# Side Chains at the Interface of a PhoB Minibinder

Our target was the response regulatory domain of PhoB, the transcriptional regulator of the phosphate regulon in Pseudomonas aeruginosa. The site was a largely hydrophobic helical face and a neighboring proline-bearing loop, with charged residues around the rim.

The target sequence: TILIVDDEAPIREMIAVALEMAGYECLEAENTQQAHAVIVDRKPDLILLDWMLPGTSGIELARRLKRDELTVDIPIIMLTAKGEEDNKIQGLEVGADDYITKPFSPRELVARLKAVL

The starting binder, 75 residues long: HLSKPGQKTVRRFEAFLKYFLHMKKKFPGDEGDIEVYRNFATNFVINIYNFHVDNFGESPLVKQHAKDYIAKIRQ

Predicted starting complex, target first:
């Protein structure tokens, strides 16, 4: 079960299509508050987390999840914008498991997800 | 006239076209290699159709929809 956290419906829908075709069940959230509720309730096997979310940033949610003993073991792949080198450095500091740069191909997404699982 | 599985497959084509157009708009000159993105998109539409064929068999109507979406991508 994979949680997709992204406020942009076209991106969320494409990710869901790619993962469902690869045999994964998907959960969706549009913001960090929804994501946290889903994480607590369903405890997904992996989180695809957009860096740039309205309100609380995705990196802040990732930081919280990696500091919390109940969620620290859930792998996180960050979705980041091309050319934001500082974001990659911050992501390494919070312990994210991998990064995918937008725009990305569905093939790349599935491959990186499988490598982390 | 489309079956339920065919309708789902066409919605998948639609979702990916929306993604391609969204990314093209959001990152228009980032790479300068729009043809690379068109090839990724075209290949994925083909993959969606092949997934449909593998699960539900060949469908001329779904195949035509795939061709139509590929044409839109390559415009």

Every structure and binding effect here was predicted by computation, and none was measured.

At the start, the binder's first helix laid Phe16, Tyr19, His22 and Met23 across a patch including target Pro10, Ile11 and Met14. On either side, binder Arg12 and Lys26 formed salt bridges with target Glu20 and Glu8, respectively. The second helix ran from binder Tyr37, on target Pro103, to binder Phe44, Ile48 and Phe51, around target Met21. Each mutant was made from the best design so far, the incumbent, and compared with it.

## 1. K26W

K26W in the binder produced looser predicted binding than the starting design, which remained the incumbent. Lys26, on the first helix, had paired with target Glu8, although it also lay near the like charge of target Lys102. The mutant could not be placed reliably, so we can only infer that the salt bridge was worth more than relief from that repulsion.

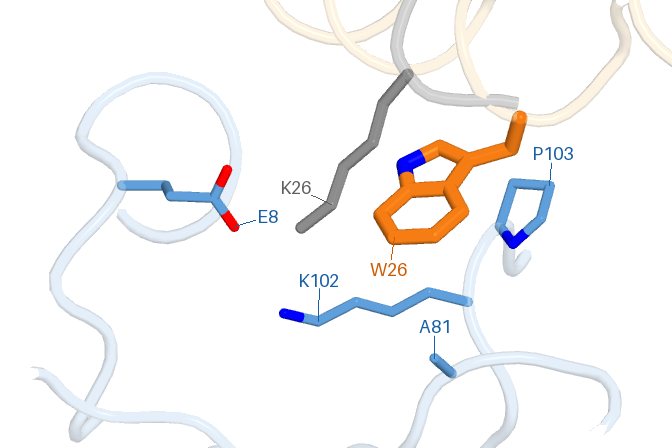
K26W laid onto the earlier design's pose, with the old side chain gray, the new one orange, and target Glu8, Ala81, Lys102 and Pro103 blue. In every panel, a dashed line is a polar contact in that particular model; a bond that most other predictions lack is treated as absent in the text.

## 2. R12E

R12E probably impaired binding, and by a large predicted margin. Binder Arg12 had rested on target Val17 while pairing with Glu20. No trustworthy arrangement emerged for the mutant, but the likely explanation was that reversing the charge turned an attraction into a repulsion.

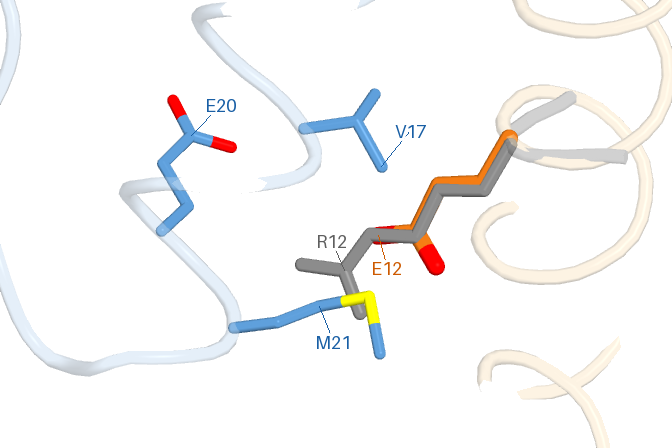
R12E beside target Val17, Glu20 and Met21.

## 3. E31W

When E31W was modeled, the complex was stabilized, and this mutant became the incumbent. Glu31, on the binder's second helix, had no lasting contact, whereas tryptophan reached target Pro103. Aromatic faces often sit well against proline rings. That gain apparently outweighed the packing lost by binder His22, Tyr37 and Phe40 against target Glu8, Pro103 and Ser105, respectively.

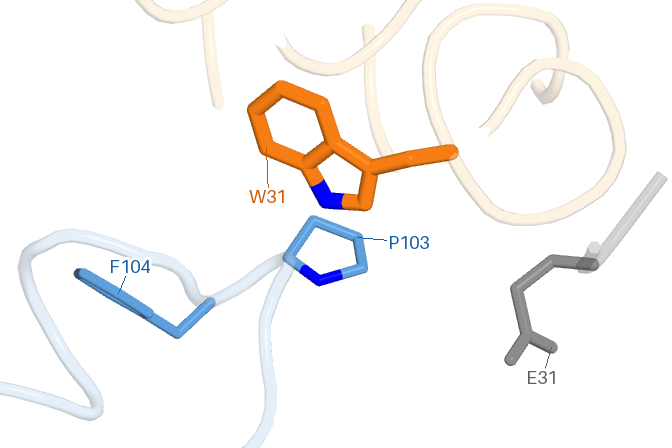
E31W near target Pro103 and Phe104, with the old binder laid onto the new pose.

## 4. R12M

Compared with the new incumbent, R12M gave looser computed binding. In this background, binder Arg12 showed only its packing against target Val17. Methionine kept that and added target Ala18, Met21 and Pro106, while binder His22 regained packing on target Glu8. Notice that the contacts grew and so did not explain the result. Perhaps a positive charge near the acidic rim still mattered.

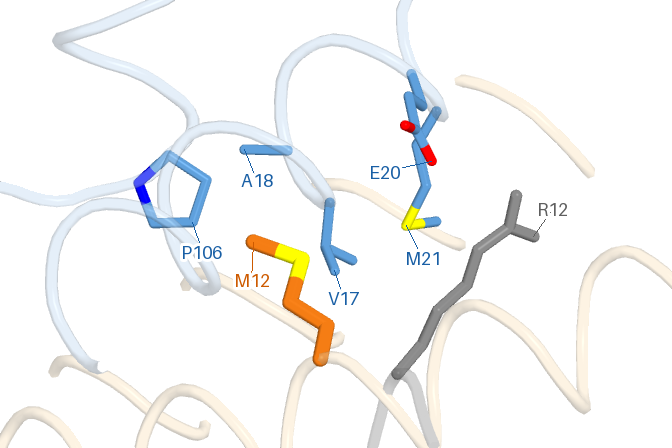
R12M with target Val17, Ala18, Glu20, Met21 and Pro106.

## 5. R12W

R12W probably made no real difference to binding, by the prediction, so arginine stayed. Tryptophan retained target Val17 and spread onto Glu20 and Met21, while binder Lys8 picked up a salt bridge with target Glu20. The broad ring and the new charge pair may together have compensated for the arginine.

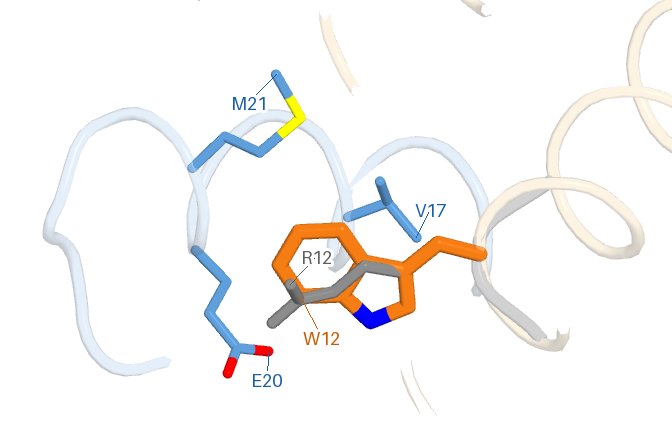
R12W alongside target Val17, Glu20 and Met21.

## 6. R12H+F44M

When R12H+F44M was modeled, the complex was destabilized. Histidine still met target Val17, but where binder Phe44 had covered target Val17, Ala18, Met21 and Pro106, methionine kept only Pro106. The binder also shifted, and among several rearranged contacts its Tyr19 lost a hydrogen bond to the backbone of target Phe104. Neither substitution could be blamed alone.

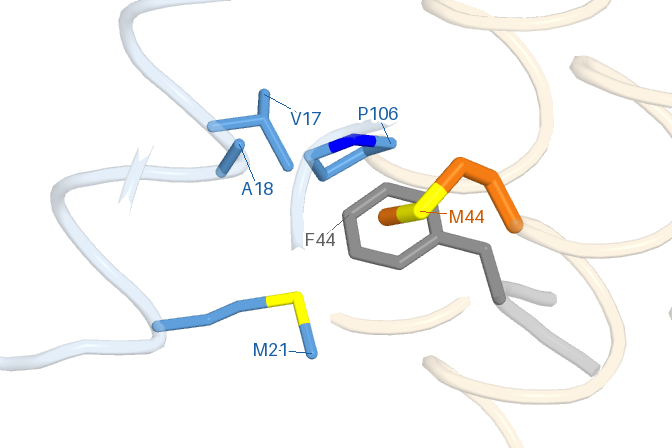
F44M among target Val17, Ala18, Met21 and Pro106.

## 7. F40I

F40I produced tighter predicted binding than the incumbent and was carried forward with E31W. Phe40, on the binder's second helix, no longer held a consistent contact, and isoleucine only grazed target Ser105. So faint a touch hardly explained the gain, though a smaller hydrophobic side chain may have fitted more comfortably beside the target's loop.

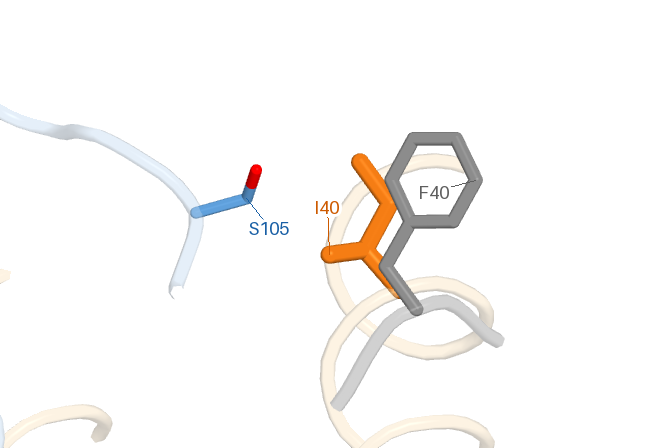
F40I next to target Ser105.

## 8. N47D

N47D was expected to make little difference to binding, and it was not kept. Binder Asn47 had brushed target Met21, whereas aspartate formed a salt bridge with target Arg107. Charged groups must shed some water to pair up, and that cost may have canceled the benefit.

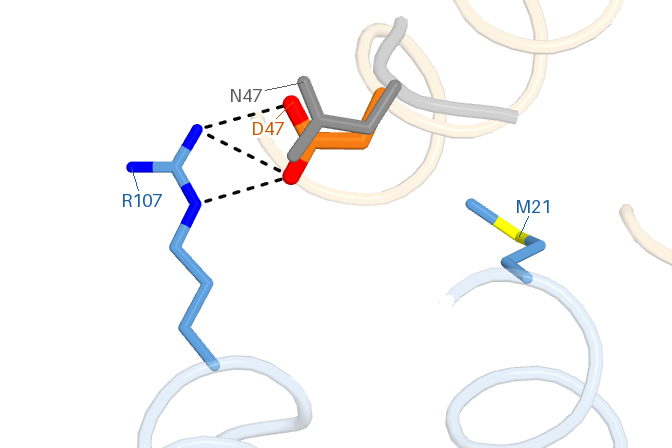
N47D with target Met21 and Arg107.

## 9. K18I+F51M

With K18I+F51M, the modeled complex was less stable. On the first helix, isoleucine turned lysine's marginal contact with target Pro10 into real packing. On the second, methionine lay against target Met21, as phenylalanine had. Binder Phe27 also lost target Ala81. A flexible chain may have been a poor replacement for a rigid ring, but the pair left the cause unresolved.

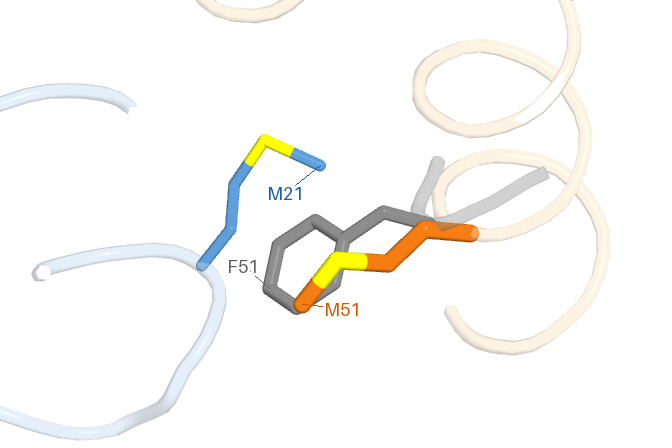
F51M beside target Met21.

## 10. F51I

F51I, set against the incumbent, gave looser predicted binding. Binder Phe51 had packed against target Met21, which the shorter isoleucine scarcely reached. Elsewhere, binder Ala15 gained target Glu13, but binder Asp30 lost both its salt bridge with target Lys82 and its contact with Pro103. Like the previous mutant, this one suggested that an aromatic ring suited position 51.

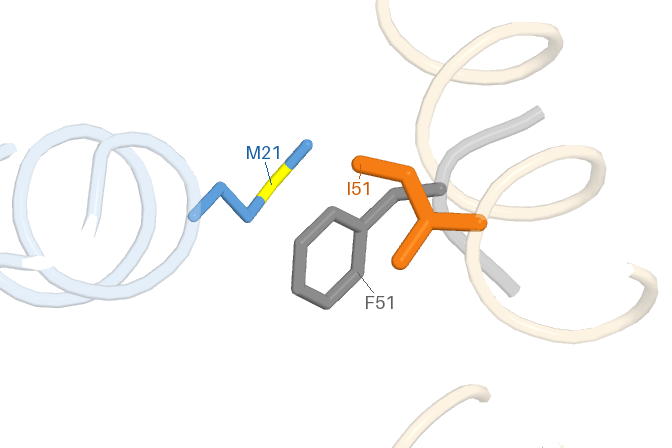
F51I beside target Met21.

## 11. F44A

F44A probably left binding about the same, according to the calculation, and the incumbent stood. Binder Phe44 had spanned target Val17, Ala18, Met21 and Pro106, while alanine merely skimmed Pro106. How could so much be given up so cheaply? Neighbors may have filled in, since binder Arg12 now reached target Met21 and binder Phe20 reached target Pro106.

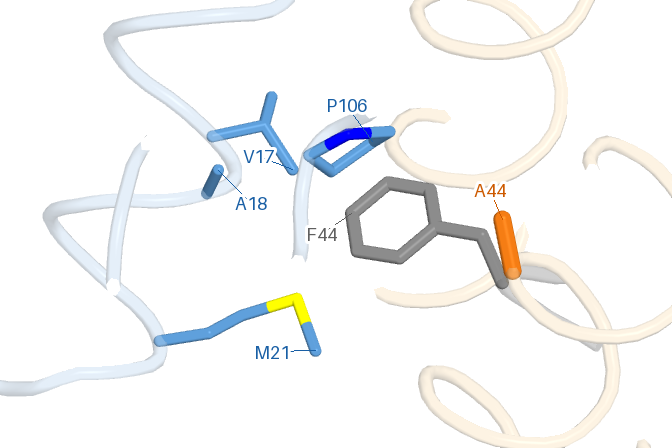
F44A among target Val17, Ala18, Met21 and Pro106.

## 12. H22M+F44V

When H22M+F44V was modeled, the complex was destabilized. Methionine packed against target Glu8, Pro10 and Ile11 but could not reproduce binder His22's hydrogen bond to Glu8. Valine retained only target Pro106. Binder Phe16 and Phe27 lost target Met14 and Ala81, respectively, although binder Ala15 gained target Glu13. Since alanine had been tolerated at 44, the missing hydrogen bond was a reasonable suspect, but it was never tested alone.

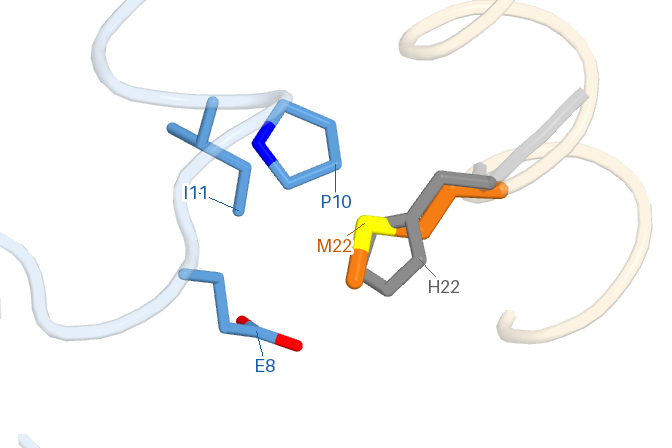
H22M with target Glu8, Pro10 and Ile11.

## 13. D33L

D33L produced much tighter predicted binding than the incumbent, and it joined E31W and F40I. Asp33, on the binder's second helix, had no stable partner on the target. Leucine settled against target Pro103, as did binder Val36, so the likely benefit was a nonpolar cover for the proline ring in place of a nearby charge.

The first helix adjusted too. Its Arg12 and Phe16 gained target Met21 and Val17, respectively, while its Met23 left target Pro103. Binder Tyr19 gave up target Pro10 and the hydrogen bond to target Phe104, which was apparently dispensable here.

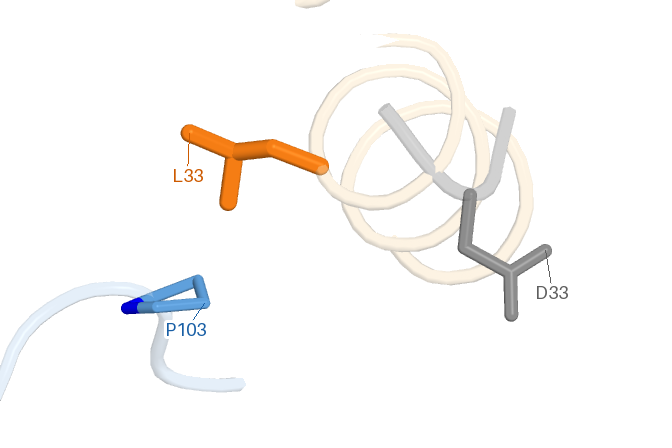
D33L at target Pro103, with the old binder laid onto the new pose.

## 14. F16V+H22N

F16V+H22N was predicted to make no appreciable difference to binding and was not adopted. Binder Phe16 had covered target Met14, Val17 and Pro106, and valine held none of them, but binder Phe44 picked up the first two. Asparagine lost histidine's packing on target Glu8 and Ile11, yet kept Pro10 and the hydrogen bond to Glu8, against which binder Lys26 now packed. The preserved bond and the redistributed packing may have kept things even.

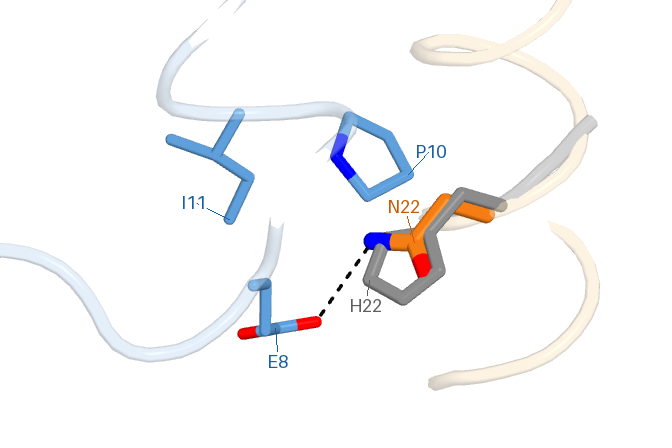
H22N with target Glu8, Pro10 and Ile11.

## 15. A15I+F16I

When A15I+F16I was modeled, the complex was stabilized, and both substitutions entered the incumbent. Binder Ala15 had hardly reached target Val17, whereas isoleucine packed against it and Glu13. Next door, binder Ile16 kept only a light touch on target Met14.

Binder Phe44 again took up target Met14 and Val17, leaving Arg107, and binder Arg12 traded target Met21 for its salt bridge with Glu20. Moving bulk along the first helix seemed to improve the overall fit, though the credit belonged to the pair.

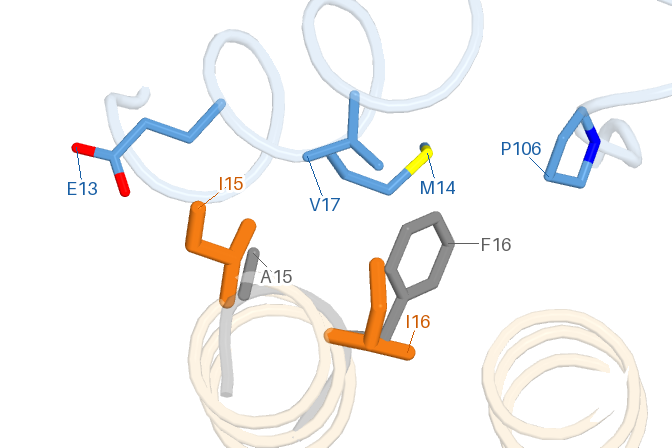
A15I+F16I with target Glu13, Met14, Val17 and Pro106.

## 16. Y37R

Compared with the incumbent, Y37R gave far looser computed binding. Arginine still touched target Pro103, as tyrosine had, but binder Leu33 and Val36 both came away from that proline. New contacts from binder Ile15, His22 and Met23 to target Met14, Ile11 and Pro103, respectively, did not make up for it. A flexible, charged side chain plausibly disrupted the hydrophobic cluster, and nearby target Lys102 may have repelled it.

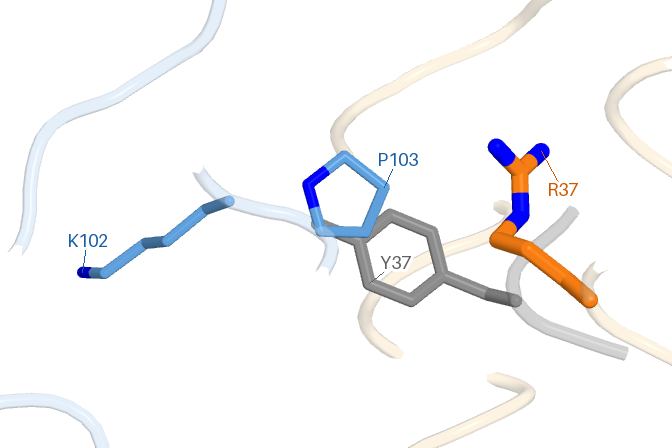
Y37R near target Lys102 and Pro103.

## 17. I15M+I40V

I15M+I40V probably impaired binding, by the prediction, so both isoleucines stayed. Methionine met the same target residues as binder Ile15, namely Glu13 and Val17. Binder Ile40 by now packed against target Pro103, whereas valine only brushed Phe104, Ser105 and Pro106. Thinner coverage of Pro103 or greater flexibility at position 15 could each have contributed.

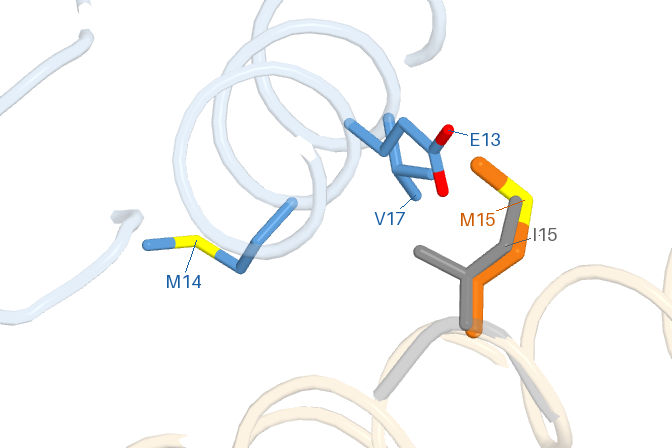
I15M with target Glu13, Met14 and Val17.

## What PhoB asked of a binder

The best design was mutant 15, carrying A15I+F16I+E31W+D33L+F40I. Its predicted binding was far better than the start's, and its interface was modeled with confidence.

Its sequence: HLSKPGQKTVRRFEIILKYFLHMKKKFPGDWGLIEVYRNIATNFVINIYNFHVDNFGESPLVKQHAKDYIAKIRQ

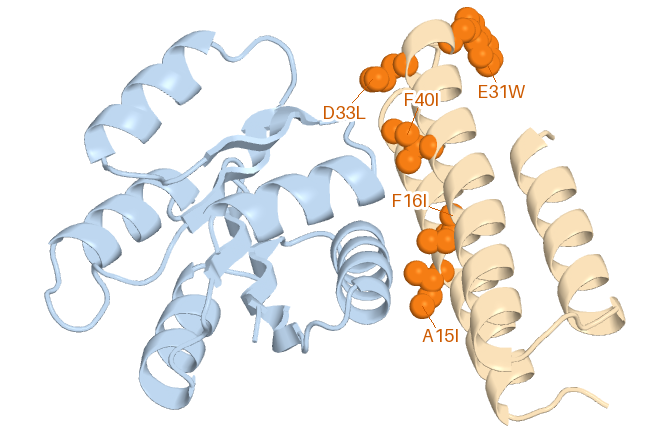
The whole final complex, with the target pale blue, the binder pale orange, and side chains that differ from the start as orange spheres.

So what did the predictions favor? First, they favored a hydrophobic cluster around target Pro103, built from binder Leu33, Val36, Ile40 and the aromatic Tyr37. Binder Trp31 helped when introduced, although it was not among the final contacts.

Second, they favored nonpolar coverage of the target's helix. Binder Ile15 lay on target Glu13 and Val17, binder Tyr19 and Met23 on target Ile11, and binder Phe44, Ile48 and Phe51 around target Met21. A ring appeared preferable at 51, while bulk at 16 or 44 could be given up in some mutants where neighbors filled in.

Third, they favored partners for the acidic rim: lysine at binder position 26 and a hydrogen-bond donor at 22 for target Glu8, and arginine at 12 for target Glu20, with tryptophan tolerated there.

The substitutions most strongly disfavored were a negative charge at binder position 12 and a positive one at 37. Extra contacts, even a new salt bridge, did not by themselves ensure better predicted binding.